This site on a CENP-V/GFA domain-containing protein from Pseudomonadota posed a mixed chemical problem. Acidic side chains and exposed backbone groups needed polar partners, while a nearby stretch of proline, valine and alanine offered mostly nonpolar surface. An antibody Fv had to cover both.

Target: MHKIQCQCGKLQGHIEDKGLSSRVICYCADCQAFARYLERADKVLDAHGGTEILQVAQPRIKFTQGAEHLAIMRLSEKGLFRWYSSCCNTPLGNTLSNPKLSFIGLIHSSLDASRIEQDFGNKIAKVNVASATGTPKPEQTGLMGTILRFIGMIISARISGRYKRSPLFTQAGEPVAPVTVLSREQRKTLKYGDGRGQAAQK

Starting heavy and light chains: VH: EVQLVESGGGLVQPGGSLRLSCAASGYSIRHHPMHWVRQAPGKGLEWVGYNLLKLGDTNYNEKFKGRFTISSDKSKNTAYLQMNSLRAEDTAVYYCSRAENRWLLLYWGQGTLVTVSS VL: DIQMTQSPSSLSASVGDRVTITCRASQAIGNYLAWYQQKPGKAPKLLIYSADRLVTGVPSRFSGSGSGTDFTLTISSLQPEDFATYYCQEALTNHITFGQGTKVEIK

Folding the sequences together gives this model.
């Protein structure tokens, strides 16, 4: 089992060993904005604004303590559910709002870096590279394999009925925590406020 | 570890003003709503309002709007409840509470007593 | 605003009894309900969130159920330390409403 843990240790859980998975670095503006919302960009984003993500089906996740700290935000009313631990603002992952599409993109800040290659392999796709910062921009790789595994895990969880075992949604299909949706003004600040807005030299 | 300590309670005459403080430690108040909840002697819990610095968001129970002001000072890691035009029915223990995921009041101070009496 | 009505307002029970407290919302609130325990002279303590999920460290004799408008807190085998007042709270909006409380007295 692969450990899940927030930075302060209050939220703990694990990923069960069997199933499809994909390792991905996502460079999209929304992933960057989420890291800024939590004020964790310096620990989460790489030099090009990428977020390292492990995609798995939601039923593989089990929280063993501290699930009362789960919190959800959306950058807009149509955006992904963006999950974090409110106790220490550790980014946890991203899901769709539809519980039947039962994947989660787990963010590396909650995962065990010492075991990630042993547990999930060493191939990491890079996606949404047009939004990467800095030069030269990363080259997109592994997109098709990522898409195929994503479809496979959603279909498998839905057909088997395992999506109903997700720790993130109730039996009625509601998320287990209230969702905070940012205003248009708040969202704009996050996408353009990457710490360079002050023209601070250092 | 999260700790919340209220202070500033005491005896005040009707029509008077009082400012309560909630000193927080173990986290930054910027990221979590700080709620104020009061409890009159022998009565139930009554929500006063909250402030969330990260989003510039302040909301009040309509009962107190205009008389009570909730604010926070990031540099002192302290939340405040300014109470004006106090009445006898405002006599209560006042709690501050840090919310998880905006509305779950997981961390509470021990409260400070405000007595409004001539 | 949402009104939260608890029943009963008080009850007496013996150690070992099964105790049930109800809470009704004036409009549907989904599963966004919390339960608190408060002992005399102490701050409230969160027990249950999202209607039926226990906070870490809360004894398993506490359980919650319900959705929509009708919610229940159950203590399966009452213990001496469970003497307290219990409050429900809706967590649907930016405004919070507590129920009026239920005092549990142990005979």
């Amino acid at each position: 089992m692969h450990k899940i843990q927030c930075q302060c240790g209050k939220l703990q859980g694990h990923i069960e060993d069997k199933g499809l998975s994909s390792r991905v670095i996502c460079y999209c503006a929304d992933c960057q904005a989420f890291a800024r919302y939590l004020e964790r960009a310096d620990k989460v984003l790489d030099a090009h604004g990428g977020t390292e993500i492990l995609q798995v089906a939601q039923p593989r996740i089990k929280f063993t303590q501290g699930a009362e700290h789960l919190a959800i935000m959306r950058l807009s009313e149509k955006g992904l559910f963006r999950w974090y631990s409110s106790c220490c603002n550790t980014p946890l992952g991203n899901t769709l709002s539809n519980p039947k599409l039962s994947f989660i993109g787990l963010i590396h800040s909650s995962l065990d870096a010492s075991r990630i290659e042993q547990d999930f392999g060493n191939k990491i796709a890079k996606v949404n590279v047009a939004s990467a910062t800095g030069t030269p921009k990363p080259e997109q790789t592994g997109l098709m394999g990522t898409i195929l595994r994503f479809i496979g895990m959603i279909i498998s969880a839905r057909i088997s009925g395992r999506y109903k075992r997700s720790p993130l949604f109730t039996q009625a299909g509601e998320p287990v925590a209230p969702v905070t949706v940012l205003s248009r003004e708040q969202r704009k600040t996050l996408k353009y406020g990457d710490g360079r807005g002050q023209a601070a030299q250092k | 570890e999260v700790q919340l300590v209220e202070s500033g309670g005491g005896l005040v005459q009707p029509g008077g003003s009082l400012r309560l403080s909630c000193a927080a430690s173990g986290y930054s108040i910027r990221h979590h709503p700080m709620h104020w909840v009061r409890q009159a002697p022998g009565k139930g819990l009554e929500w006063v309002g909250y402030n969330l610095l990260k989003l510039g968001d302040t909301n009040y129970n309509e009962k107190f709007k205009g008389r009570f002001t909730i604010s926070s000072d990031k540099s002192k890691n302290t939340a405040y409840l300014q109470m004006n035009s106090l009445r006898a029915e405002d006599t209560a223990v006042y709690y501050c509470s840090r919310a998880e995921n905006r509305w779950l009041l997981l961390y509470w101070g021990q409260g400070t007593l405000v007595t409004v009496s001539s | 605003d949402i009104q939260m009505t608890q029943s009963p307002s008080s009850l007496s029970a013996s150690v070992g009894d099964r105790v049930t407290i109800t809470c009704r919302a004036s409009q549907a609130i989904g599963n966004y309900l919390a339960w608190y325990q408060q002992k005399p002279g102490k701050a409230p303590k969160l027990l249950i969130y999202s209607a039926d999920r226990l906070v870490t460290g809360v004894p398993s004799r506490f359980s919650g159920s319900g959705s929509g408008t009708d919610f229940t807190l159950t203590i399966s085998s009452l213990q001496p330390e469970d003497f307290a007042t219990y409050y429900c709270q809706e967590a649907l909006t930016n405004h919070i409403t507590f129920g009026q409380g239920t005092k549990v007295e142990i005979k």

All structures and binding outcomes here were predicted by computer, and none was measured. Numbering runs sequentially along each chain, with binder residues labelled heavy or light. Each design was built on the reference, the best design up to that point, and its mutations were kept only if it took over that role.

## Design 1

With heavy Asn101 to Phe and light Thr56 to Leu, predicted affinity was far below that of the starting reference. Asn101 had hydrogen bonded to the backbone of target Leu70, and Thr56 to target Gly66 and Glu68. Neither new side chain could form such bonds, but the complex could not be modelled reliably, leaving the cause uncertain.

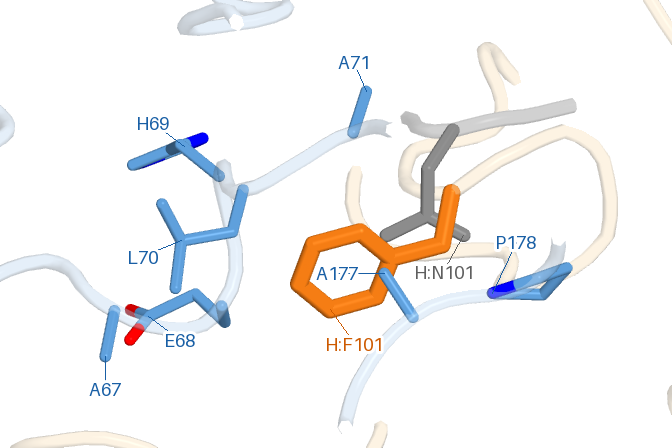
Heavy Asn101 to Phe near target Leu70 and Ala71, with the old side chain gray, the new one orange and target residues blue. The close-ups each come from a single predicted structure, whose polar contacts are dashed; some don't hold up in repeat predictions, and the text doesn't count them.

## Design 2

Heavy Asp57 to Glu and heavy Leu106 to Tyr made the binder bind better in the prediction, giving a new reference. Position 57 had no stable contact either way. Leu106 had only grazed target Glu68 and His69, whereas the broader tyrosine ring lay against both. That fit was a plausible explanation, although neither mutation was tested alone.

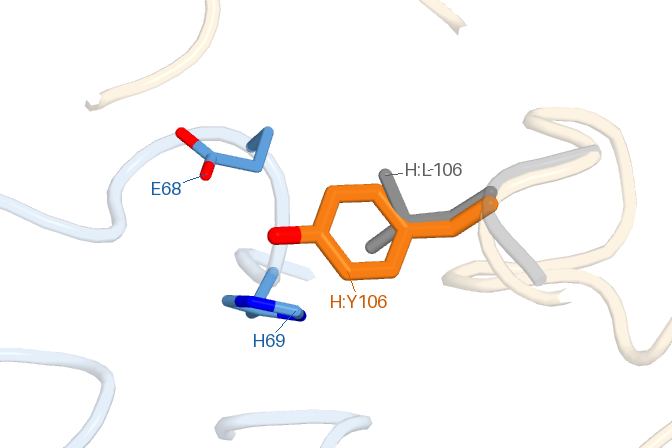
Heavy Leu106 to Tyr beside target Glu68 and His69.

## Design 3

The binder carrying heavy Glu100 to Leu and light Arg53 to Thr fell far short of the reference in predicted binding. Glu100 had hydrogen bonded to target His69, Ser86 and the Cys87 backbone. Leucine lay against target Glu68 and His69 but offered only a backbone bond to Ser86. Thr53 also lost arginine's contact with target Val176, so either loss could have mattered.

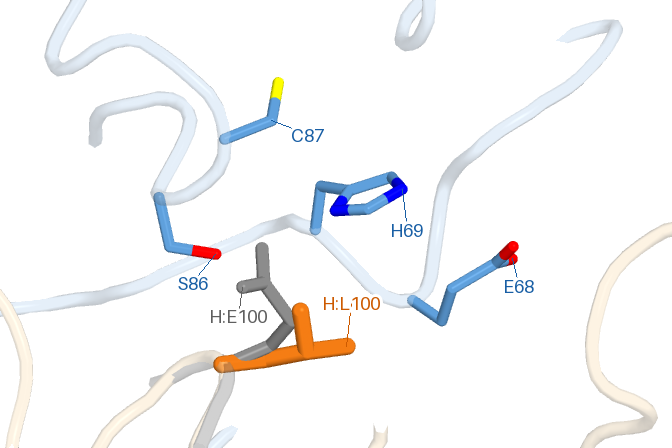
Heavy Glu100 to Leu among target His69, Ser86 and Cys87.

## Design 4

Light Tyr32 to Asp appeared to impair predicted binding. The tyrosine had rested on target Ala177 and Pro178 and hydrogen bonded to the Pro175 backbone. Aspartate held none of these contacts, probably being too short and polar to replace a ring there.

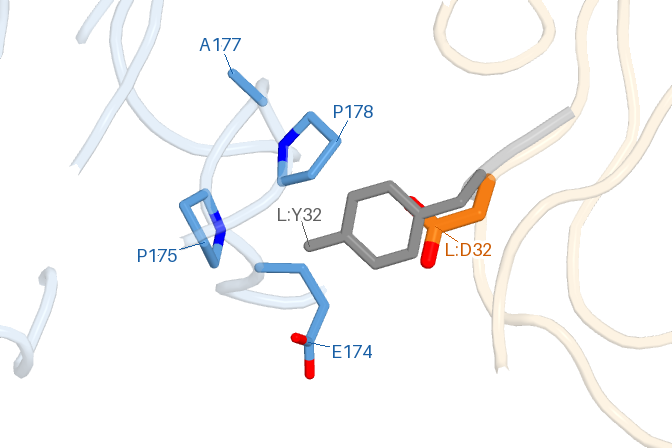
Light Tyr32 to Asp near target Pro175, Ala177 and Pro178.

## Design 5

With heavy Lys54 to Ile, computed affinity was lower than the reference's. Isoleucine still touched target Tyr37 but lost lysine's hydrogen bond to its backbone. Heavy His31 picked up a bond to that backbone, apparently without making up for the loss of the long, charged side chain.

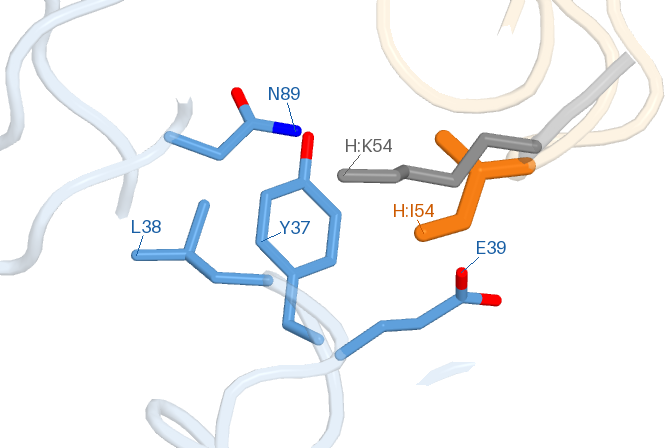
Heavy Lys54 to Ile near target Tyr37 and Glu39.

## Design 6

Heavy His31 to Phe, heavy Asn101 to Gly and light Asn31 to Ser together strengthened predicted binding, and this design became the reference. Phe31 stayed against target Glu39 but gave up histidine's hydrogen bonds to Glu39 and Asn89. Gly101 kept only a backbone bond to target Ser86, shedding contacts with Glu68, Leu70 and Ala71.

Light Ser31 traded contact with target Thr170 for hydrogen bonds to Glu174, and heavy Lys54 gained a salt bridge to target Glu39. The new bonds may have outweighed the losses, but no single mutation could be credited.

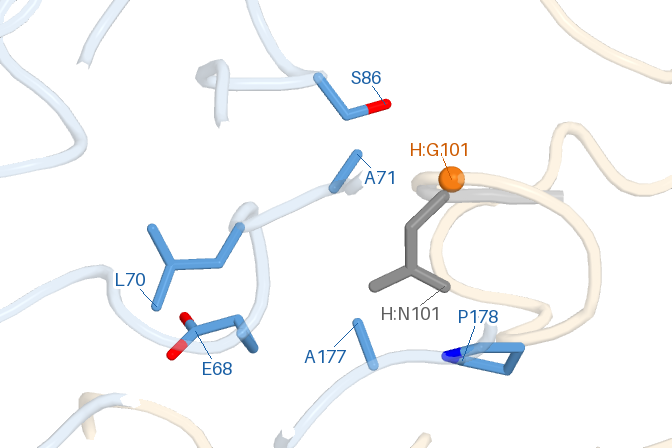
Heavy Asn101 to Gly near target Leu70, Ala71 and Ser86.

## Design 7

The binder with light Tyr32 to Thr underperformed the reference in modelled binding. Threonine lost the ring's contacts with target Glu174, Pro175, Ala177 and Pro178. Since a neutral residue failed as aspartate had, lost reach seemed a better explanation than charge alone.

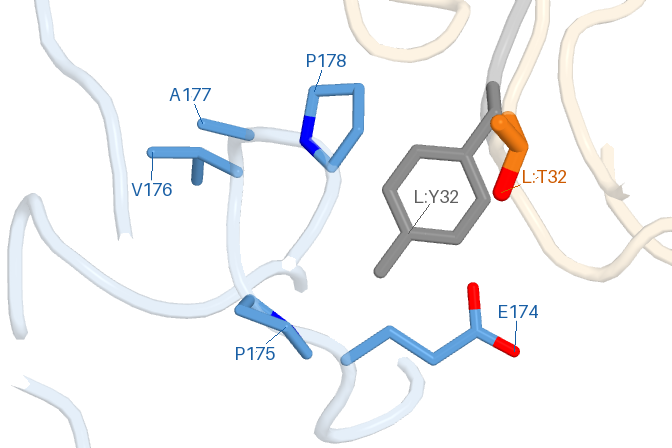
Light Tyr32 to Thr beside target Glu174 through Pro178.

## Design 8

Heavy Leu52 to His had no clear effect on predicted binding, and the reference stood. Neither residue held a lasting contact with the target, which probably explained the tolerance.

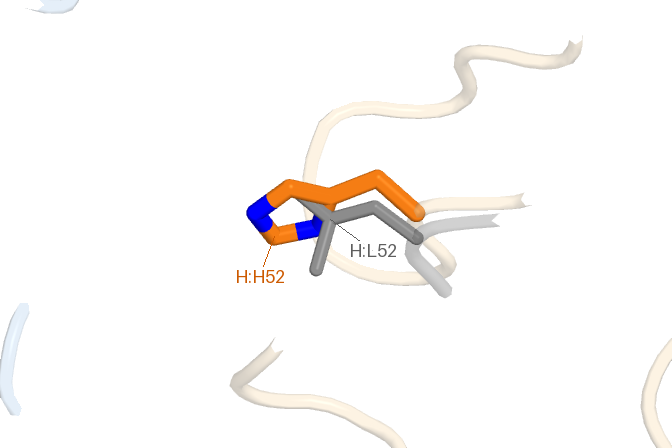
Heavy Leu52 to His, with no target residue close enough to draw.

## Design 9

With heavy Leu104 to Asp, heavy Tyr107 to Phe and light Tyr32 to Leu, predicted affinity dropped far below the reference. No dependable complex emerged, so any explanation was tentative. Leu104 had brushed target Glu68, which might repel an aspartate. Phe107 lacked the hydroxyl for bonding to target Lys10, and Leu32 lacked the ring that had covered the target's Pro178 region.

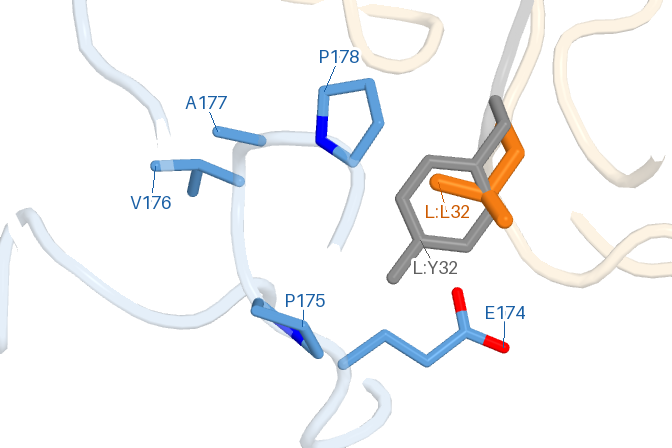
Light Tyr32 to Leu near target Pro175, Ala177 and Pro178.

## Design 10

Light Ala91 to Leu left predicted binding about the same and was not kept. Both side chains only skimmed target Pro178, so the added bulk found no useful new surface.

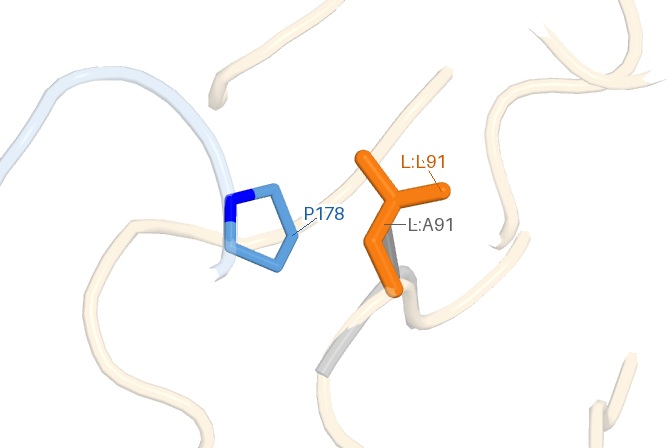
Light Ala91 to Leu near target Pro178.

## Design 11

The binder carrying heavy Tyr106 to Arg and light Ser50 to Asn trailed the reference badly in predicted binding. Asn50 sat closer against target Val176 than serine had. Arg106, despite its complementary charge, made only glancing contact with target Glu68 and lost His69. This suggested that the ring's fit mattered more than charge, though Asn50 may have contributed.

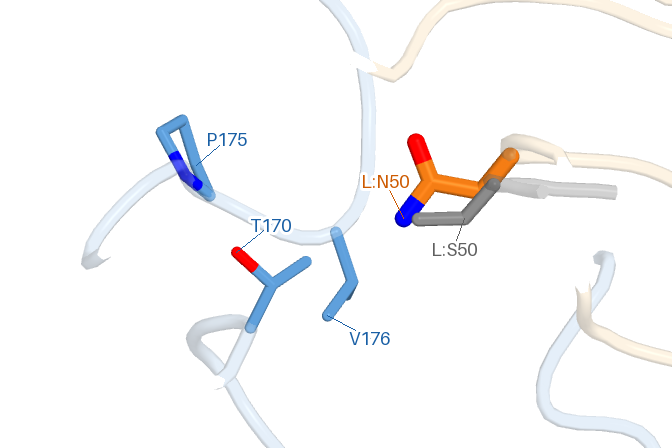
Light Ser50 to Asn near target Thr170 and Val176.

## Design 12

Heavy Trp103 to Thr, light Tyr49 to Gln and light Thr56 to His appeared to impair modelled binding severely. Thr103 lost tryptophan's contact with target Pro178. Gln49 still touched target Glu68 but lacked tyrosine's hydrogen bonds to the Ala67 and Glu68 backbone. His56 kept its own backbone bond to Glu68 but lost threonine's other bonds to target Gly66 and Glu68. These losses could not be weighed separately.

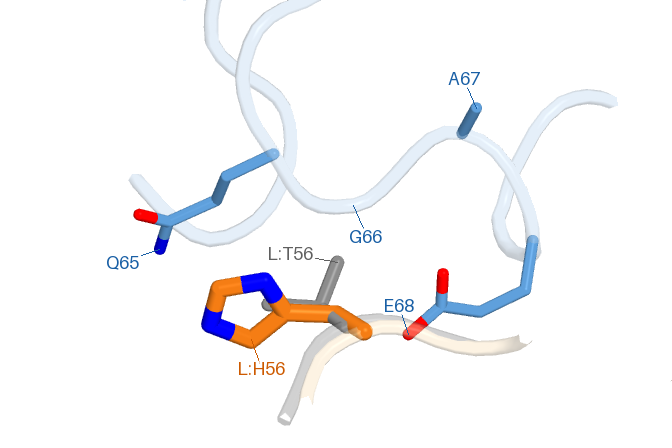
Light Thr56 to His beside target Gln65 through Glu68.

## Design 13

With light Tyr32 to Pro, expected affinity was lower than the reference's. Proline made only a marginal contact with target Glu174 and left Pro175, Ala177 and Pro178 behind. Its compact ring, tied to the backbone, apparently could not match tyrosine's reach.

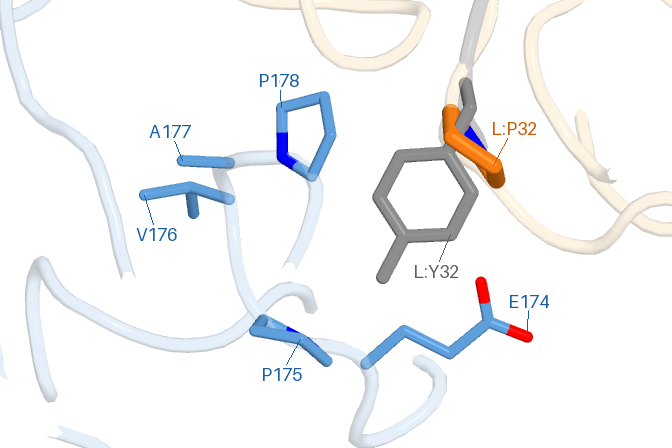
Light Tyr32 to Pro alongside target Glu174 through Pro178.

## Design 14

Heavy Pro33 to Glu improved predicted binding and was carried into a new reference. Neither residue made a persistent target contact, although heavy Arg102 newly rested on target Pro178. An indirect effect on loop shape was possible, but the contacts did not establish a cause.

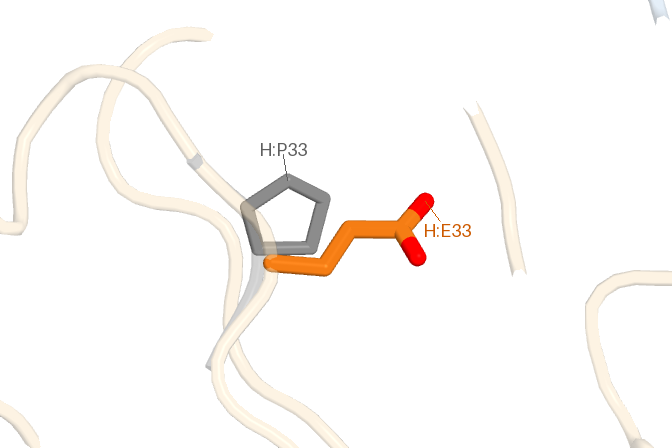
Heavy Pro33 to Glu, with no target residue within drawing range.

## Design 15

The binder with heavy Glu100 to Pro and light Arg53 to Leu greatly underperformed the reference in computed binding. Proline lost the hydrogen bonds to target His69, Ser86 and Cys87. Leu53 preserved contact with target Val176 but not arginine's bonds to the Pro167 and Phe169 backbone. As in design 3, both positions changed together, so their roles remained entangled.

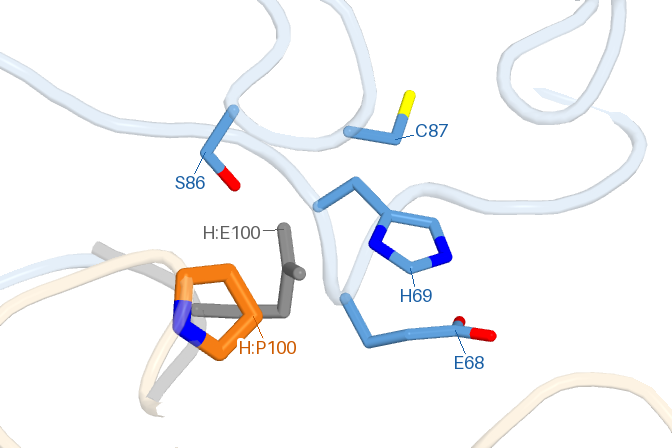
Heavy Glu100 to Pro near target His69, Ser86 and Cys87.

## Design 16

Heavy Arg102 to Phe and light Tyr49 to Val appeared to weaken predicted binding sharply. Phe102 lay against target Thr180 but lost arginine's hydrogen bond to it and its contact with Pro178. Val49 touched target Glu68 without bonding to the Ala67 and Glu68 backbone. At both positions, nonpolar contact seemed a poor substitute for a hydrogen bond donor.

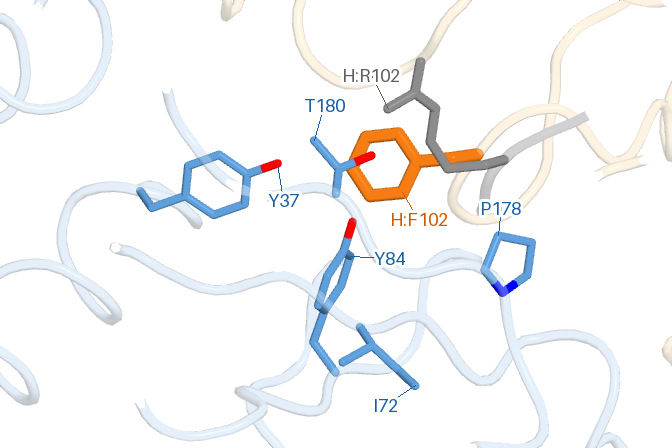
Heavy Arg102 to Phe near target Pro178 and Thr180.

## What the predictions favored

Design 14 was the best overall, with a confidently modelled interface and far better predicted binding than the start. It carried heavy Phe31, Glu33, Glu57, Gly101 and Tyr106, plus light Ser31.

Final chains: VH: EVQLVESGGGLVQPGGSLRLSCAASGYSIRFHEMHWVRQAPGKGLEWVGYNLLKLGETNYNEKFKGRFTISSDKSKNTAYLQMNSLRAEDTAVYYCSRAEGRWLLYYWGQGTLVTVSS VL: DIQMTQSPSSLSASVGDRVTITCRASQAIGSYLAWYQQKPGKAPKLLIYSADRLVTGVPSRFSGSGSGTDFTLTISSLQPEDFATYYCQEALTNHITFGQGTKVEIK

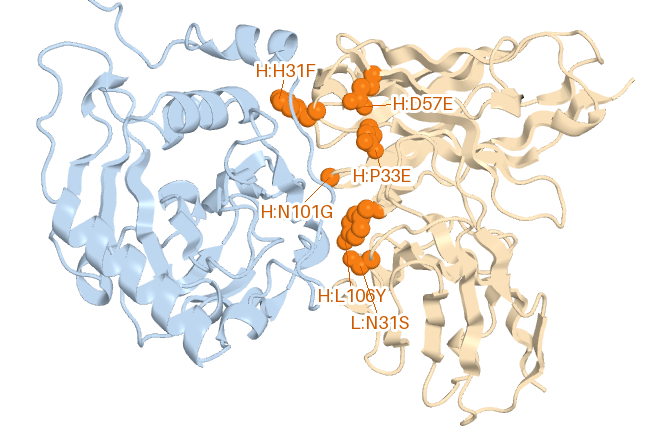
The final complex, with the target pale blue, the binder pale orange and side chains that differ from the start as orange spheres.

The clearest preferences came from single mutations. The predictions favored light Tyr32 across target Glu174 to Pro178 over smaller residues, lysine over isoleucine at heavy 54 beside target Tyr37, and glutamate over proline at heavy 33. Heavy 52 and light 91 tolerated the changes tried.

Combined mutations gave less certain support for the rest. Target His69, Ser86 and Cys87 suited an acceptor such as heavy Glu100. The target's Gly66 to His69 stretch suited the hydroxyls of light Tyr49 and Thr56 and the ring of heavy Tyr106. Heavy Trp103 covered target Pro178, while heavy Arg102 and light Arg53 supplied long donors to target Thr180 and the Pro167 and Phe169 backbone. Small residues at heavy 101 and light 31 accompanied a predicted gain.

Overall, the predictions favored keeping these aromatic rings and polar anchors. The changes to avoid were shrinking the rings and swapping the anchors for hydrophobic side chains, even ones that still touched the target.